The target is a bacterial protein from Alphaproteobacteria that contains a regulator of ribonuclease activity B domain. The site in play spans a helix and the neighbouring β-strands, and the binder is a nanobody. All structures and outcomes here are computed, so every shift in binding is a prediction rather than a measurement.

Target sequence: MFGLFKKKSASPKNDGVRKALAAHGDDGTLVRHVIHFAYPLDDRDPGDKDAARAIVNDEIEVTYTETDDSPGIVFEHYREVASGGFDDLTNRLEDRLATIGWDYDGWECAVATGVQE

Starting nanobody: QVQLVESGGGPVEAGGSLRLSCAASGRIFRNEPFAWFRQAPGKEREFLSVLRWGSSEKSIADSVKGRFTMSRDPAKITVYLQMNGLKPEDTAVYYCAAAFGIRIPYLVDSSFYNDWGQGTQVTVSS

Here is the predicted structure of the unmutated complex.
Amino acid sequence: MFGLFKKKSASPKNDGVRKALAAHGDDGTLVRHVIHFAYPLDDRDPGDKDAARAIVNDEIEVTYTETDDSPGIVFEHYREVASGGFDDLTNRLEDRLATIGWDYDGWECAVATGVQE
Amino acid sequence: QVQLVESGGGPVEAGGSLRLSCAASGRIFRNEPFAWFRQAPGKEREFLSVLRWGSSEKSIADSVKGRFTMSRDPAKITVYLQMNGLKPEDTAVYYCAAAFGIRIPYLVDSSFYNDWGQGTQVTVSS
């Protein structure tokens, strides 16, 4: 029955970012600055940012960027982006934020290479 | 996957203006960067401008600053390139592109973009 099980695949969005990094010699394994974005599903009803932050804080330690002029939250930390643990984190953020009517909008990062010039 | 279709190209006289459109479809993330590039015959693709879908954050190449302006219409899922003061050296195929979460300063490099439109030709006559 081994052919009936498959590992949970990485997020297609996360794979897309890693492919772009790889085009510049960055395999995602070095610690780098990572920024995450989340927004309420309905911009006209400014969502409960405290509730969204409580979900994020339960999963990871982050610094929040000031977003008083935006309905969303922006949070950042330093880590690698290649591991299954990273994909597990982004999946949990998406699932948990959805329970309160928020959309996890993904992440961006700096490019980091291990090769000295 | 984002699908991109450019339009609005064509012939124009020097000093003239054109407005290019890029209609996007598929799942659009607010943080997703969208960019305009162009490619003249025999040259590499040249970065022109990038913006994030859900914000006013944008960047524009020095070579076209003051003449070209990128914008978006959230209601129509469309990005635009307003081109003014066109010159014969602006003749090129213009491409719309979308990337995943790479920081904007790196997005001048076309290799960071995963989704590309087919392109629209702009021809500026002297």

Residues are numbered sequentially along each chain, not by an antibody scheme. At the start, the binder's CDR1 loop lies against target F37, Y39 and D105, while CDR3 covers the helix from K13 to H24 and reaches the strand at C109. Each variant changes the binder and is compared with the parent, the best design so far.

Do N31S and I102L confer improved recognition of the target? No, predicted recognition worsens. In the parent, CDR1's N31 rests on target F37 and hydrogen-bonds through its backbone to D105, while CDR3's I102 sits against the helix at A20 and L21. The variant cannot be placed reliably, so it is unclear whether the shorter serine or the differently branched leucine does the harm.

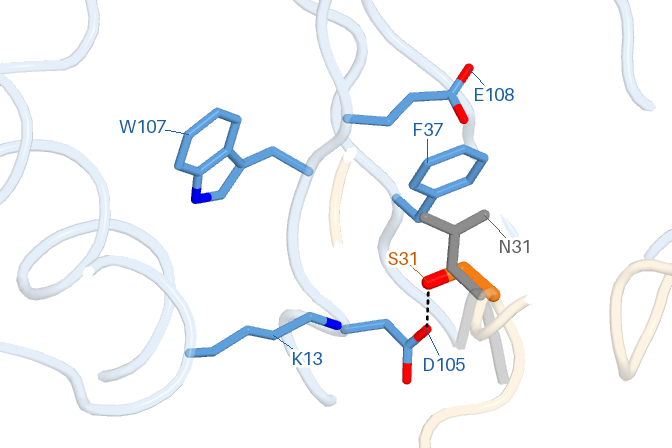
N31S near target F37 and D105, with the old side chain gray, the new one orange and target residues blue. The close-ups each come from a single predicted structure, whose polar contacts are dashed; some don't hold up in repeat predictions, and the text doesn't count them.

Suppose R30W and F112H were introduced. What would happen to binding? It would probably weaken sharply. CDR1's R30 lies along target Y39, hydrogen-bonds to the P40 backbone and forms a salt bridge with D43. CDR3's F112 covers target A20, H24 and V111. No trustworthy pose emerges, but the bulk of tryptophan or the polarity of histidine could be a poor fit.

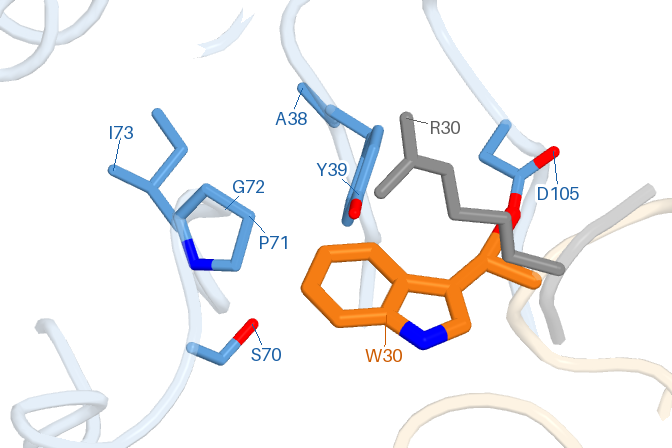
R30W beside target Y39 and D105.

Could F100V and I102F, both in CDR3, cost the binder some of its grip? No, the modelled grip tightens. The smaller valine keeps the contacts with target K13, G16 and V17, while F102 adds V17 to A20 and L21. A broad ring plausibly covers this nonpolar helix face better than isoleucine, though the two changes cannot be separated. Binder Y106 gains a hydrogen bond to the target V111 backbone, and binder R103 loses its bonds to H33. Both changes pass into the parent.

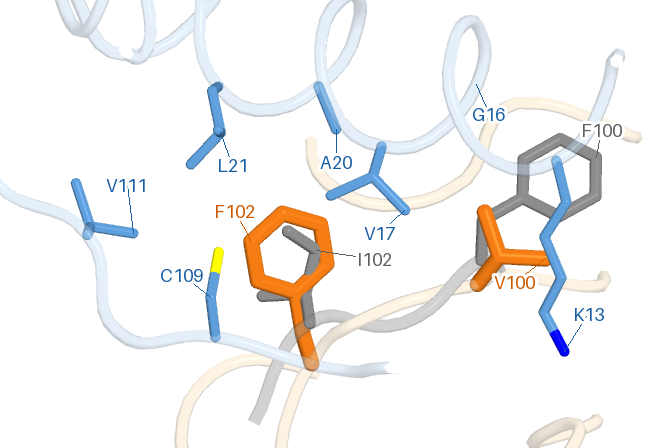
F100V and I102F along target K13, G16, V17, A20 and L21.

Do F29N and R30K, in CDR1, improve recognition? No, it is predicted to become much worse. F29 leans on target K13 and D105, which the small asparagine hardly reaches. K30 retains target Y39 and the backbone bond to D105, but gives up arginine's links to P40 and D43. The loop seems to lose support with little in return.

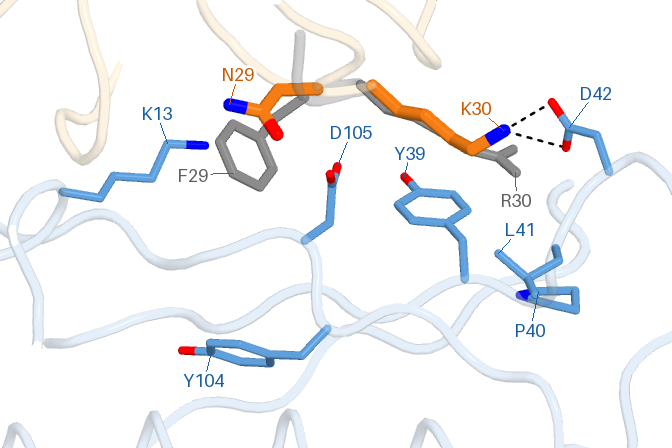
F29N and R30K near target K13, Y39 and D105.

What would happen to binding with F102V and F112Y? It would likely weaken. Valine at 102 loses target V17 and A20 and only grazes L21, suggesting it is too short to cover the helix. Y112 keeps target H24 and V111 and adds A20, so the visible loss lies mainly at 102, although the added hydroxyl may also carry a cost.

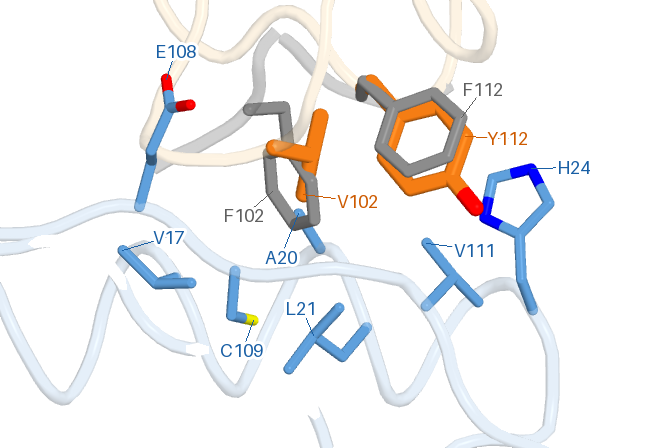
F102V and F112Y among target V17, A20, L21, H24 and V111.

Could V100T and S111D loosen the binder's hold? Yes, the predicted hold loosens. Threonine swaps one of valine's methyl groups for a hydroxyl and keeps only target K13, losing G16 and V17. Further along CDR3, aspartate fails to reproduce the serine's hydrogen bond to target H24. Either added polar group may be unwelcome on this helix.

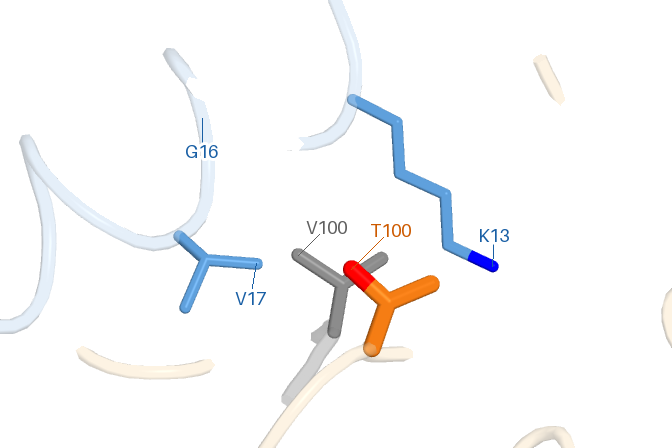
V100T beside target K13, G16 and V17.

Do P33A and N114Q confer better recognition? Yes, computed recognition improves. Binder position 33, in CDR1, makes no lasting target contact as either residue. In CDR3, N114's hydrogen bond to the target G16 backbone gives way to Q114 resting against G16, and binder V100 loses G16 and V17. These contacts do not explain the gain, though removing proline might let CDR1 settle differently. Both changes are carried forward.

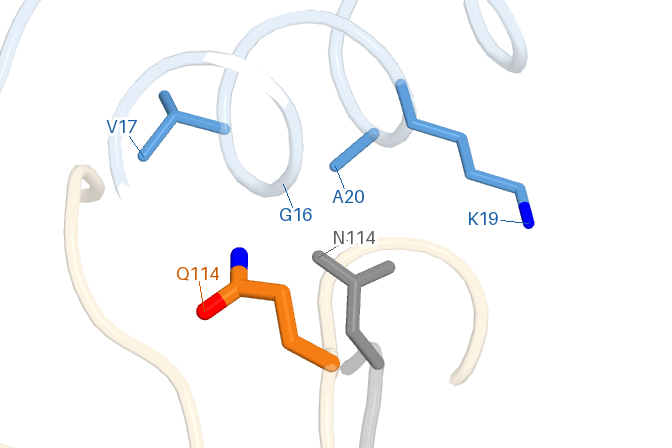
N114Q near target G16, V17 and A20.

Suppose F29N and R30K were introduced into this newer parent. What would happen? Binding would likely improve. K30 again forfeits target P40 and D43, but N29 now sits against D105 and hydrogen-bonds to its backbone, and binder R27 gains packing and a backbone bond with target K13. The same pair fared badly before P33A and N114Q, so its value depends on its surroundings, perhaps on the shape CDR1 can adopt. The pair joins the parent.

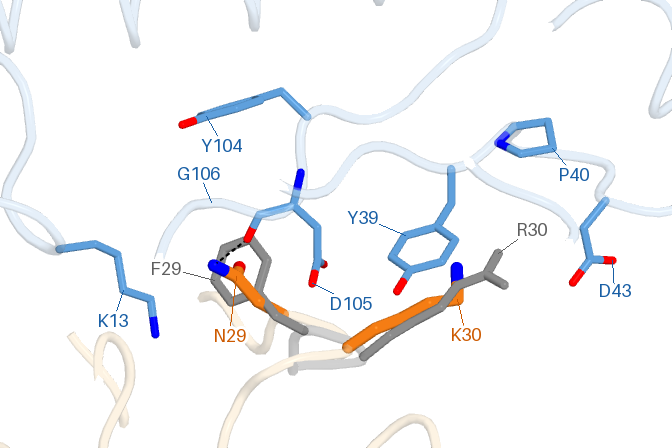
F29N and R30K around target K13, Y39 and D105.

Could R52L and F102Y cost the binder some grip? Yes, the modelled grip loosens greatly. CDR2's R52 only brushes target E108 in the parent, while F102 lies on V17, A20 and L21. The variant has no dependable pose. A hydroxyl forced against that nonpolar patch is one possible cause, and lost positive charge near E108 is another.

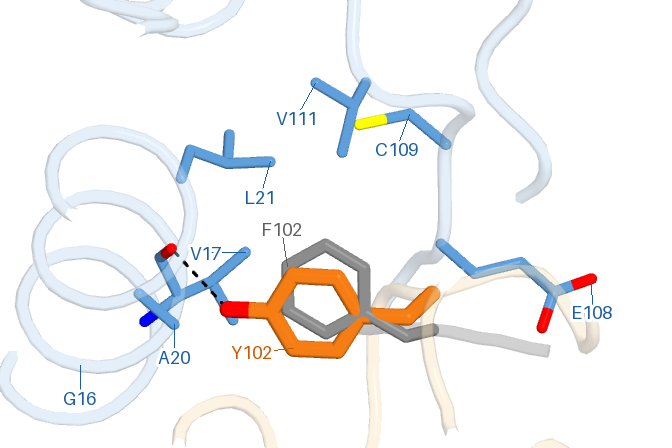
F102Y by target V17, A20 and L21.

Do F102K and Q114L improve recognition? No, predicted recognition falls steeply, and again the binder cannot be placed with confidence. Lysine would bring a charge to target V17, A20 and L21, where burying it should be costly. Leucine also removes the amide that lies by target G16, so the blame may be shared.

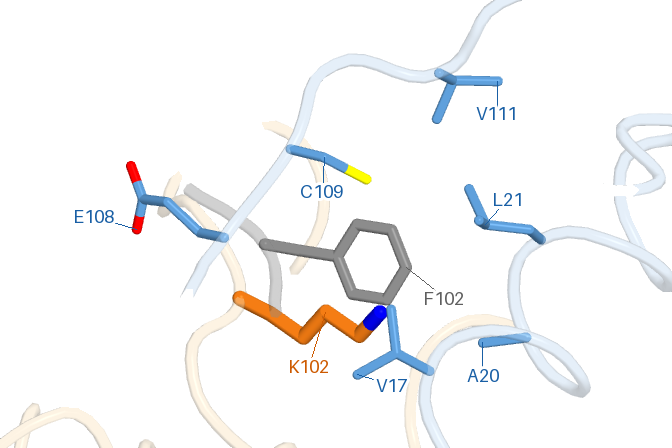
F102K near target V17, A20 and L21, with the variant laid onto the earlier design's pose.

What would R103Y and F112T do to binding? It would probably become much weaker. In CDR3, R103 by now scarcely meets target E108, whereas tyrosine hydrogen-bonds to H33 and lies against I35, E108, C109 and A110. But T112 trades the ring's cover of target H24 and V111 for a hydrogen bond to H24, and binder R27 and E32 both let go of target K13. The new contacts apparently cannot make up for these losses.

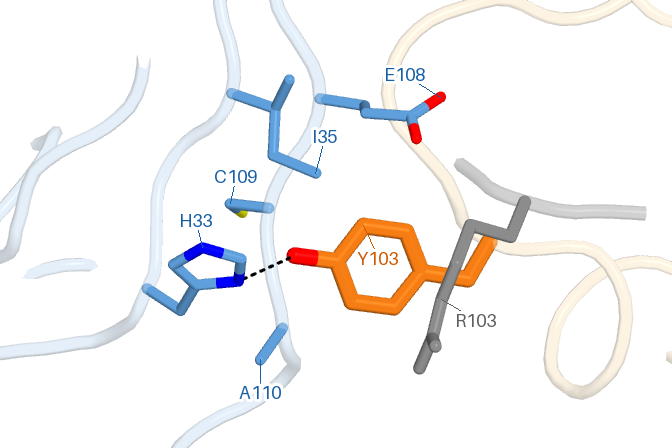
R103Y among target H33, I35, E108, C109 and A110.

Could V100L and F112Y slacken the grip? Yes, it is expected to slacken. L100 touches target K13 as valine does, and Y112 covers H24 and V111 as phenylalanine does. Binder F102 gains target V111, while binder R27 stops packing against K13. Such small shifts leave the decline unexplained, although both variants carrying Y112 fare worse than their parents.

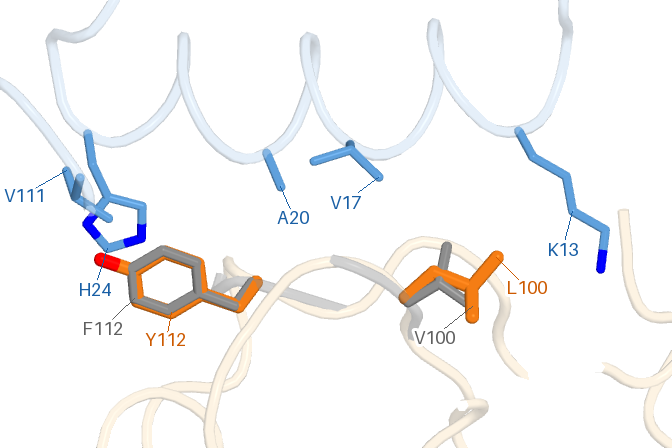
V100L and F112Y near target K13, H24 and V111.

Do K30F and E32Y, in CDR1, confer improved recognition? No, modelled recognition is far worse. F30 preserves lysine's contacts with target Y39 and D105. Y32, however, cannot replace glutamate's salt bridge to target K13, and binder R27 and V100 lose K13 too. This suggests that the charge pair helps organize several contacts, though F30 is not cleared.

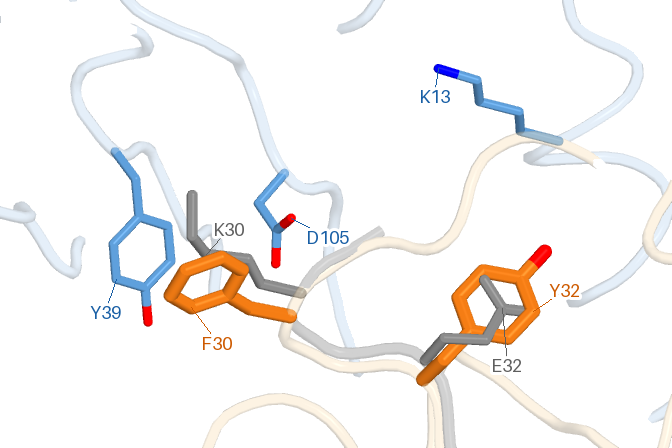
K30F and E32Y near target K13, Y39 and D105.

Suppose N31T and V100F were introduced. What would happen to binding? Probably little change at all. T31 keeps the backbone bond to target D105, adds another hydrogen bond to it and touches F37. F100 reaches beyond target K13 to V17, G106 and W107. The extra contacts bring no clear predicted benefit, so the parent stays.

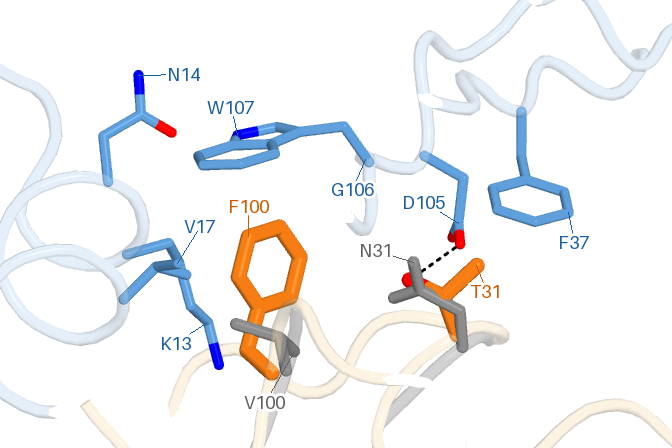
N31T and V100F among target K13, V17, F37, D105 and W107.

Could R27L and S111L cost the binder some of its grip? No, the predicted grip stays about as before. In CDR1, L27 loses the salt bridge to target E94 but keeps the backbone bond and packing with K13. L111 gives up the hydrogen bond to target H24, while binder D109 forms one, perhaps compensating. The parent is retained.

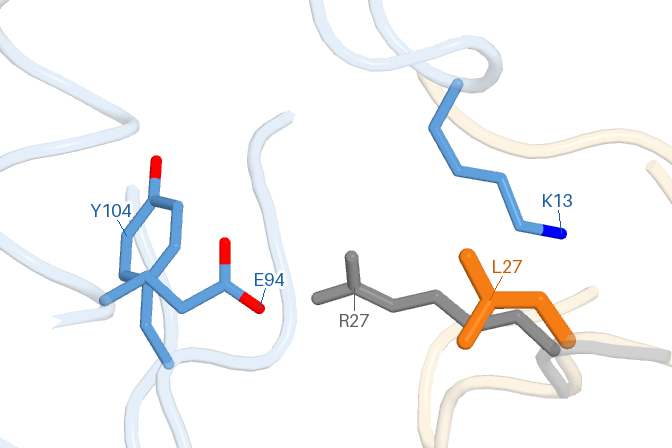
R27L beside target K13 and E94.

The best design overall carries F29N, R30K, P33A, F100V, I102F and N114Q. It is predicted to bind far better than the start, with a confidently modelled interface.

Final nanobody: QVQLVESGGGPVEAGGSLRLSCAASGRINKNEAFAWFRQAPGKEREFLSVLRWGSSEKSIADSVKGRFTMSRDPAKITVYLQMNGLKPEDTAVYYCAAAVGFRIPYLVDSSFYQDWGQGTQVTVSS

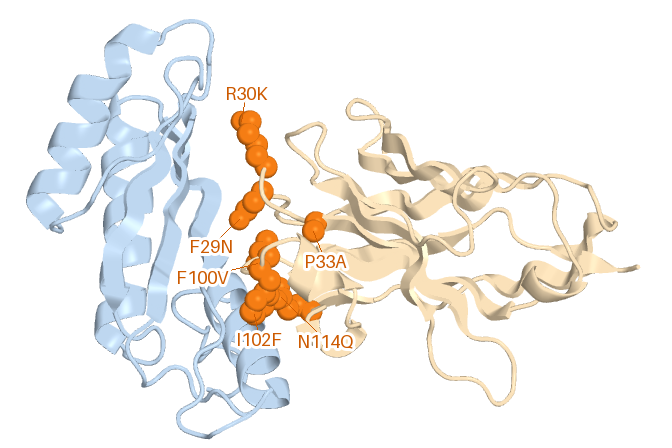
The whole final complex, with the target pale blue, the binder pale orange and side chains that differ from the start as orange spheres.

The predictions favor nonpolar rings on the target helix: binder F102 over V17, A20 and L21, and binder F112 over H24 and V111. They also favor an acidic binder residue at 32 to pair with target K13, with a nonpolar side chain such as valine or phenylalanine nearby at 100. Backbone hydrogen bonds hold the strands, from binder 30 and 31 to target D105 and from binder G101 to target C109. Binder N29 and K30 are favored only in the design already carrying A33 and Q114, while positions 27 and 111 appear to tolerate leucine.

The predictions argue against smaller, polar or charged replacements at binder 102 and 112, even tyrosine, and against giving up the contacts around target K13. Because the changes come in pairs, each of these preferences is an inference, and a longer list of contacts is no guarantee of a better design.